The target was a DUF3848 domain-containing protein from Bacillota.

Target sequence: MSLFCLKRRMKIKNSKEQLKQKLDEKISKEYEDYKEEILKKGPDEVFREAYKISALYDIAEYIYQTSFSVPEMHLFLKETCLLESLYQEWLEIDDSRMEEIGNMVNEYKDYLKKTEKLIWRNER

Starting minibinder sequence: VREEIARRYRELIAIYEGKPEKEWAAAVLRPAYDQLEANPGAPDEEVVFNFNIILKVVRMLLGLQ

Here is the predicted structure of the unmutated complex.
Amino acid sequence: MSLFCLKRRMKIKNSKEQLKQKLDEKISKEYEDYKEEILKKGPDEVFREAYKISALYDIAEYIYQTSFSVPEMHLFLKETCLLESLYQEWLEIDDSRMEEIGNMVNEYKDYLKKTEKLIWRNER
Amino acid sequence: VREEIARRYRELIAIYEGKPEKEWAAAVLRPAYDQLEANPGAPDEEVVFNFNIILKVVRMLLGLQ
């Protein structure tokens, strides 16, 4: 039996990949929680929120498809409502669809780097 | 273009209404259709954009597409 070898192989898996999985799970949970809340309010609220529902979906898809550095992922994971914060940045940028979601995420990422001093404390 | 979108709304509502698991989709589509009919002066681009947004949302929440 080689339980030690199994743990070794799991550790060989990129820890960056493990952080990305956590980030994807966070985004997925935030989006599902939002959908569940809107559905409880009823179909009239779904109609009124249709643009936001679509925009949050597009933002989540961008995050799923994008690779971030380890420090960047730690910054995102500390956000209580990451999807909502990214949506608010989306609203402040000129109307652009798919290509500009990446720019919006990068702008918020840069903001966190400039205003958060916790990066060097929490990076390990 | 406008009349074609109106027909597509009516077809989708007819497909979903009366089916217990799909009735909420019809309930979302109906106010979107009503908004189209209430705004006869809306540009075709706005009509198409709104339809595509509503259709995307309905499909996502149905979990089938």
């Amino acid at each position: 039996m080689s339980l030690f070898c199994l743990k070794r192989r799991m550790k060989i898996k990129n820890s960056k990949e493990q952080l990305k999985q956590k980030l994807d799970e966070k985004i997925s949970k935030e989006y599902e929680d939002y959908k569940e809340e809107i559905l409880k309010k009823g179909p009239d609220e779904v109609f009124r929120e249709a643009y936001k529902i679509s925009a949050l979906y597009d933002i989540a898809e961008y995050i799923y498809q994008t690779s971030f550095s380890v420090p960047e992922m730690h910054l995102f994971l500390k956000e209580t409502c990451l999807l909502e914060s990214l949506y608010q940045e989306w609203l402040e940028i000129d109307d652009s669809r798919m290509e500009e979601i990446g720019n919006m995420v990068n702008e918020y990422k840069d903001y966190l780097k400039k205003t958060e001093k916790l990066i060097w404390r929490n990076e390990r | 273009v406008r009349e074609e979108i109106a027909r597509r709304y009516r077809e989708l509502i007819a497909i979903y209404e009366g089916k217990p698991e799909k009735e909420w989709a019809a309930a979302v589509l109906r106010p979107a259709y009503d908004q189209l009919e209430a705004n006869p002066g809306a540009p075709d681009e706005e009509v198409v954009f709104n339809f595509n947004i509503i259709l995307k949302v309905v499909r996502m929440l149905l979990g089938l597409q």

All structures and outcomes described here were computed, and none rests on a measurement of binding.

## Design 1: methionine at 31

Pro31→Met, in the binder's second helix, strengthened the modelled interaction. Proline had touched only the target's Phe47, whereas methionine also reached Pro43 and Asp44. Its long, flexible side chain probably covered more of this surface. The design became the current lead.

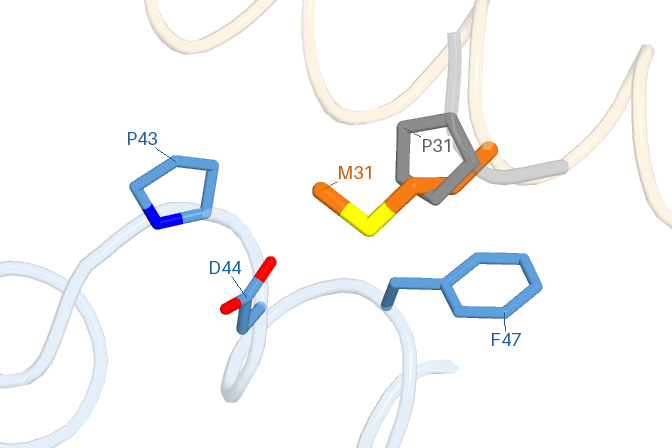
Pro31→Met beside target Pro43, Asp44 and Phe47, with the old side chain in gray, the new one in orange and target residues in blue. Only one of the repeated predictions is pictured each time, with dashes for its possible hydrogen bonds; some don't hold up in repeat predictions, and the text doesn't count them.

## Design 2: histidine at 32

Ala32→His ranked far worse than the current lead and was discarded. This second-helix alanine had rested against target Phe47, and with histidine no reliable complex could be modelled. There may have been too little room for a bulky, polar ring.

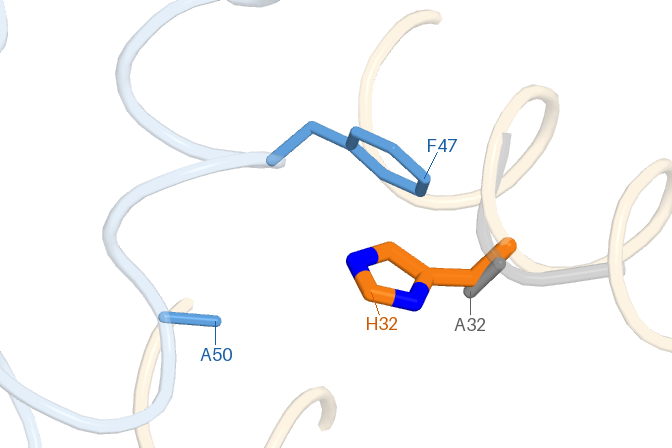
Ala32→His near target Phe47 and Ala50.

## Design 3: isoleucine at 31

The predicted effect of Met31→Ile was negative, so methionine stayed. Isoleucine met the same target residues, Pro43, Asp44 and Phe47, although binder Val28 lost touch with Phe47. The contacts explained little, but a shorter, branched side chain may have fitted less closely.

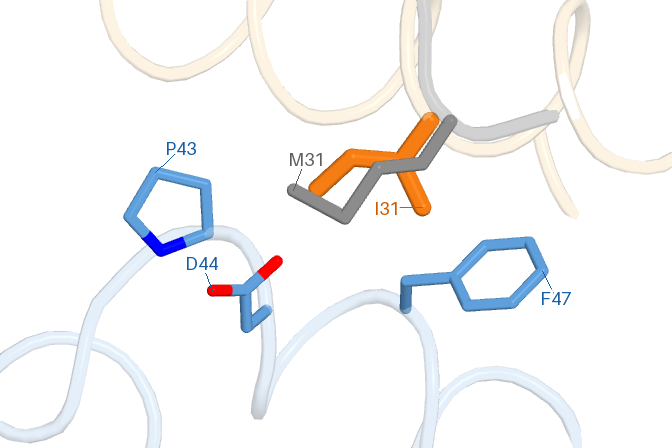
Met31→Ile with target Pro43, Asp44 and Phe47.

## Design 4: methionine at 61

Leu61→Met, in the binder's third helix, left the ranking essentially unchanged and was not adopted. Methionine kept leucine's contacts with target Lys35, Leu39 and Val46 and added target Ile53. This largely hydrophobic site appeared to accept either side chain.

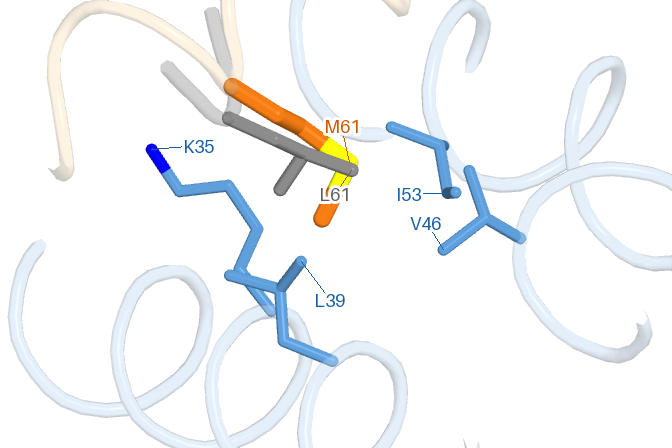
Leu61→Met among target Lys35, Leu39, Val46 and Ile53.

## Design 5: tyrosine at 64

Leu64→Tyr, near the end of the third helix, made no appreciable predicted difference and was set aside. Leucine had lain against target Lys35, while tyrosine found no consistent partner. The leucine contact therefore seemed to contribute little.

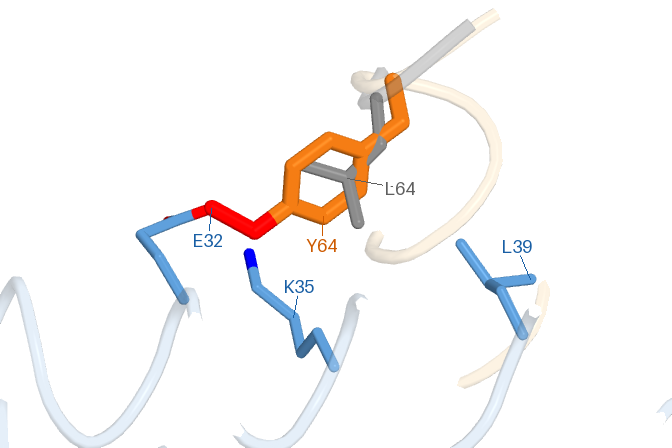
Leu64→Tyr near target Glu32, Lys35 and Leu39.

## Design 6: histidine at 64

Leu64→His was expected to help, and it joined Met31 in the current lead. Histidine preserved the contact with target Lys35 while also packing against Glu32 and hydrogen bonding to it. A compact polar ring plausibly suited this charged patch, forming a bond that neither leucine nor tyrosine had made.

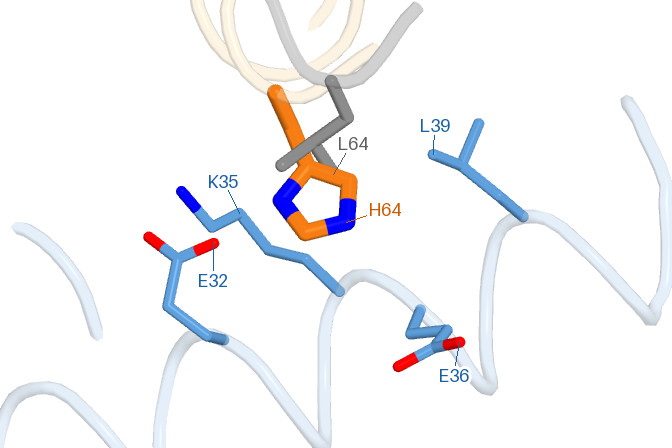
Leu64→His with target Glu32, Lys35, Glu36 and Leu39.

## Design 7: alanine at 60

With Met60→Ala, in the third helix, the modelled interaction grew weaker, and the lead was retained. Methionine had packed against target Tyr31 and Tyr57; alanine kept Tyr57 and made a backbone hydrogen bond with target Lys35. Binder Leu61 gained target Ile38 and Ile53, but binder Trp24 lost target Pro43, and binder Val28 and Ala32 lost target Phe47. A methyl group was probably too small to span both tyrosines.

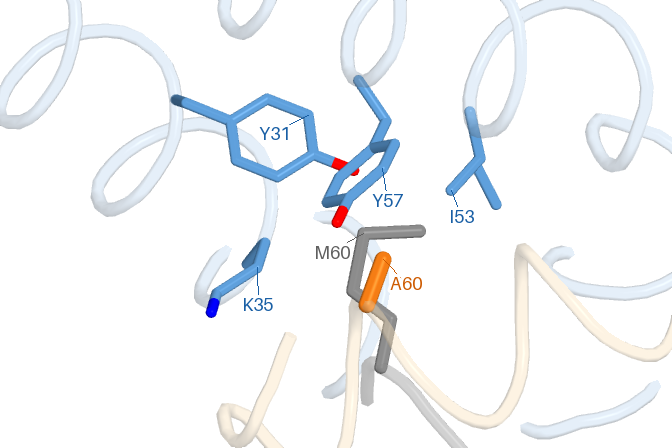
Met60→Ala with target Tyr31, Lys35, Ile53 and Tyr57.

## Design 8: glutamate at 61

Leu61→Glu was expected to hurt and was rejected. Glutamate held none of leucine's contacts with target Lys35, Leu39 and Val46, and the binder shifted. Its Ile53 picked up target Tyr51, while its Trp24 left target Leu39 and Pro43 and its Val57 left target Ser54. The cost of burying a charge among nonpolar side chains was a likely cause.

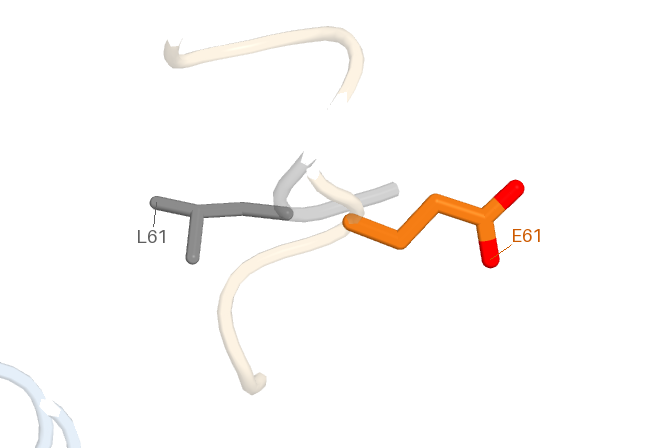
Leu61→Glu, with the old binder laid onto the new pose and no target residue near enough to draw.

## Design 9: histidine at 56

Lys56→His, in the third helix, ranked worse, and lysine was kept. Histidine still touched target Ser54 and Tyr57 and hydrogen bonded to Ser54. However, lysine's salt bridge with target Asp58 and its bond to the Ser54 backbone disappeared, as did the packing of binder His64 against target Glu32. Being shorter and mostly uncharged, histidine presumably lacked the reach and charge to pair with Asp58.

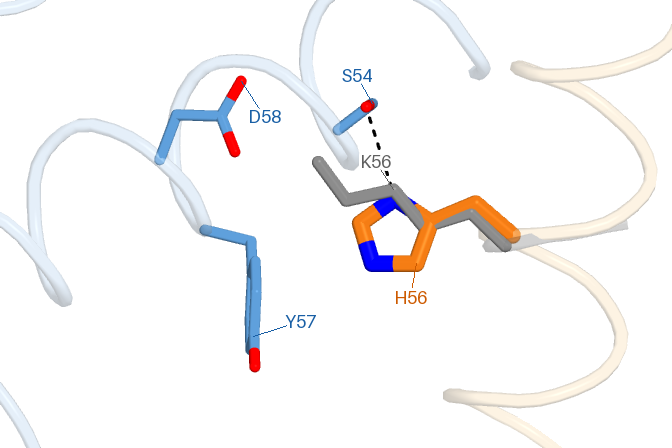
Lys56→His beside target Ser54, Tyr57 and Asp58.

## Design 10: leucine at 27, glutamine at 61

Ala27→Leu + Leu61→Gln had a strongly negative predicted effect, and neither was carried forward. In the lead, Ala27 of the second helix had touched target Pro43, and Leu61 had met target Lys35, Leu39 and Val46. The variant gave no dependable binding geometry. Crowding at 27 or polarity at 61 could have been responsible, but the two could not be separated.

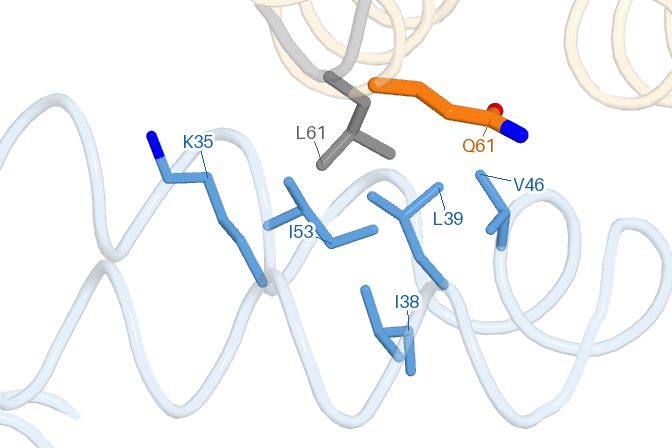
Leu61→Gln, with the variant laid onto the earlier design's pose near target Lys35, Ile38, Leu39, Val46 and Ile53.

## Design 11: isoleucine at 61

Leu61→Ile weakened the modelled interaction and was dropped. Of leucine's target partners, isoleucine kept Val46 but not Lys35 or Leu39, and the binder moved. Binder Trp24, Ile53 and Met60 gained target Gly42, Tyr51 and Lys35, respectively, while binder Val28 and Ala32 lost target Phe47 and binder Val57 lost target Ser54. Since methionine had been tolerated, branching close to the backbone seemed the likeliest difficulty.

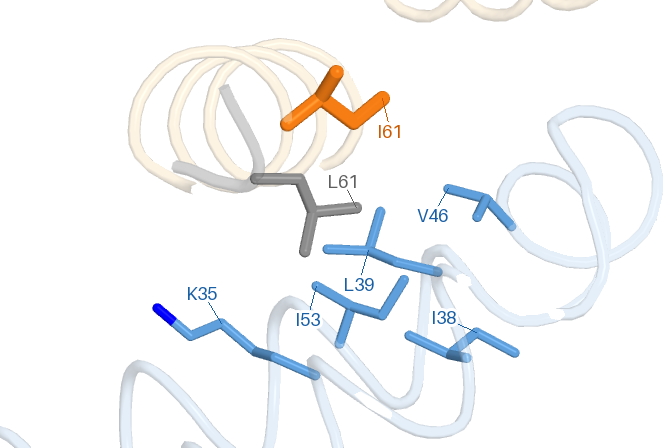
Leu61→Ile among target Lys35, Ile38, Leu39, Val46 and Ile53.

## Design 12: isoleucine at 28

Val28→Ile, in the second helix, ranked below the current lead and did not replace it. Valine had contacted target Pro43, Val46 and Phe47; isoleucine missed Phe47. On the third helix, Val57 lost target Ser54, Leu61 lost target Lys35, and His64 lost its hydrogen bond to target Glu32. Even slight extra bulk here may have disturbed the seating of both helices.

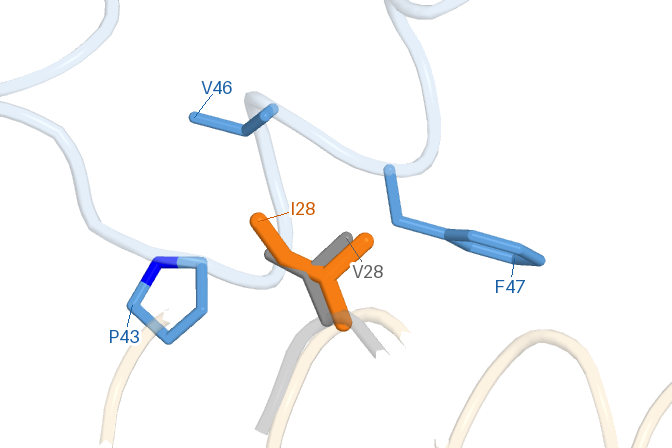
Val28→Ile against target Pro43, Val46 and Phe47.

## Design 13: alanine at 28

Val28→Ala was expected to hurt considerably, so valine remained. Alanine reached only target Val46, giving up Pro43 and Phe47, and binder His64 came away from target Glu32 and Lys35. Together with the isoleucine result, this suggested a site closely matched to valine's size.

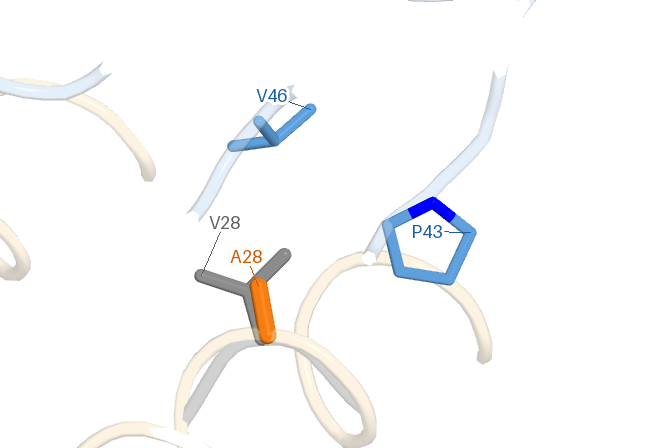
Val28→Ala near target Pro43 and Val46, with the old binder laid onto the new pose.

## Design 14: alanine at 28, valine at 54

Val28→Ala + Ile54→Val ranked far below the lead and was discarded. Both shortened binder side chains that had met target Phe47, Ile54 doing so from the third helix, and no trustworthy complex emerged. Because Val28→Ala alone had already fared much worse, the part played by Ile54→Val remained unknown.

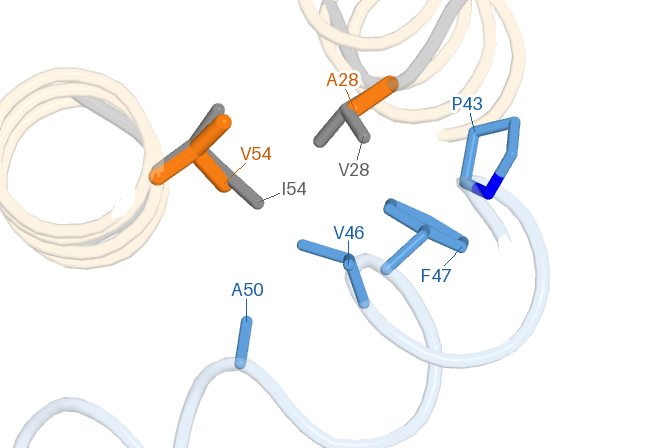
Val28→Ala + Ile54→Val, with the variant laid onto the earlier design's pose beside target Pro43, Val46, Phe47 and Ala50.

## Design 15: arginine at 31

For Met31→Arg the predicted effect was negative, and the lead stood. Arginine stayed against target Asp44 and Phe47 and formed a salt bridge with Asp44, but lost methionine's contact with Pro43. Binder His64 also parted from target Glu32 and Lys35. The new charge pair apparently did not make up for these losses.

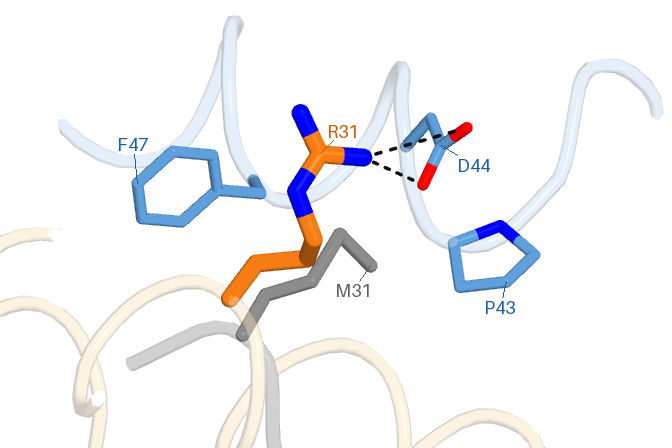
Met31→Arg with target Pro43, Asp44 and Phe47.

## Design 16: isoleucine at 57

Val57→Ile, in the third helix, gave a weaker modelled interaction and was not kept. Isoleucine retained valine's contacts with target Ala50 and Ile53 but not Ser54. Binder Trp24 gained target Gly42 and Val46, and binder Ile53 gained target Tyr51, yet binder Val28 and Ala32 left target Phe47 and binder Lys56 stopped packing against target Ser54. The larger side chain may have unsettled a close fit.

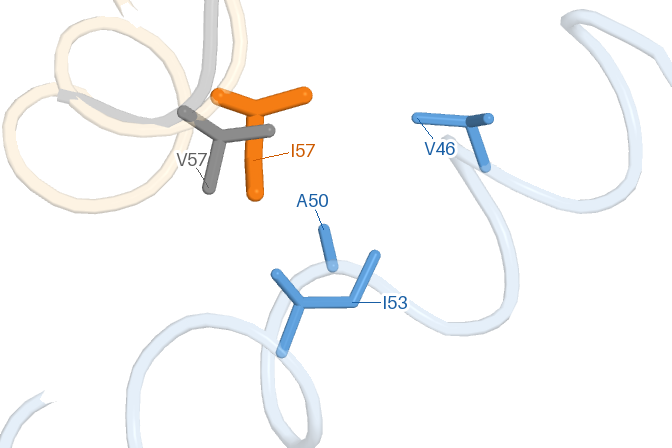
Val57→Ile near target Val46, Ala50 and Ile53.

## Design 17: arginine at 49, isoleucine at 60

Phe49→Arg + Met60→Ile, both in the third helix, ranked better and became the current lead. Phenylalanine had touched target Tyr51, whereas arginine had no lasting partner, and isoleucine packed against target Tyr31 and Tyr57 as methionine had. Binder Val28 and Ala32 lost target Phe47, and binder Ile53 lost target Ser54. These contacts did not explain the improvement, and neither substitution could be credited alone.

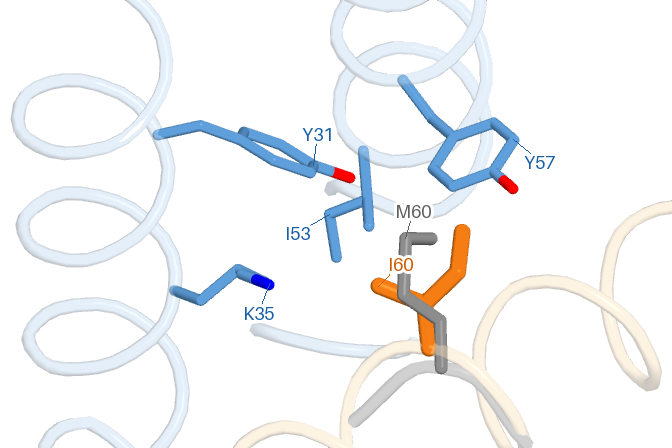
Met60→Ile with target Tyr31, Lys35, Ile53 and Tyr57.

## What the predictions favored

Design 17 was the best overall, carrying Pro31→Met + Phe49→Arg + Met60→Ile + Leu64→His. It ranked far better than the starting design, and its interface was modelled with confidence.

Final sequence: VREEIARRYRELIAIYEGKPEKEWAAAVLRMAYDQLEANPGAPDEEVVRNFNIILKVVRILLGHQ

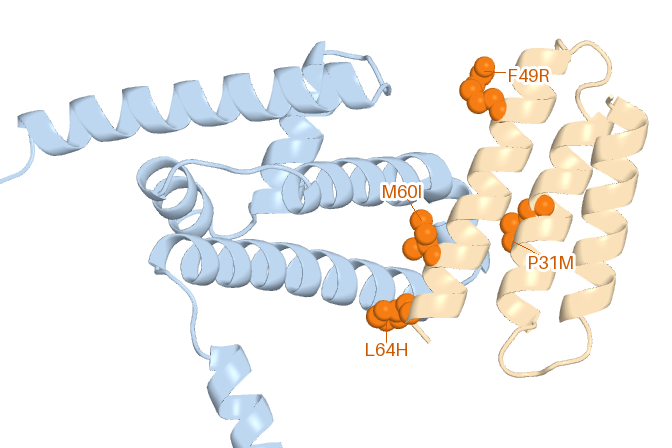
The final complex, with the target in pale blue, the binder in pale orange and side chains that differ from the start as orange spheres.

The predictions favored a closely fitted hydrophobic core with polar contacts at its edges. On the binder's second helix, Trp24, Ala27, Val28, Met31 and Gln35 together covered target Leu39, Pro43, Asp44, Val46 and Phe47. Valine was preferred at 28, long, flexible methionine at 31, and alanine over histidine at 32.

On the third helix, binder Ile53, Ile54 and Val57 together lay against target Phe47, Ala50 and Ile53, with valine preferred to isoleucine at 57. Position 60 suited a sizeable nonpolar residue against target Tyr31 and Tyr57, and position 61 suited leucine or methionine against target Lys35, Leu39 and Val46. The favored polar residues were Lys56, pairing with target Ser54 and Asp58, and His64, bonding to target Glu32. An aromatic residue at 49 appeared dispensable.

The models argued against enlarging binder positions 28, 32 and 57, trimming 28 or 60 to alanine, placing isoleucine or a charged residue at 31 or 61, and giving up the salt bridge made by Lys56.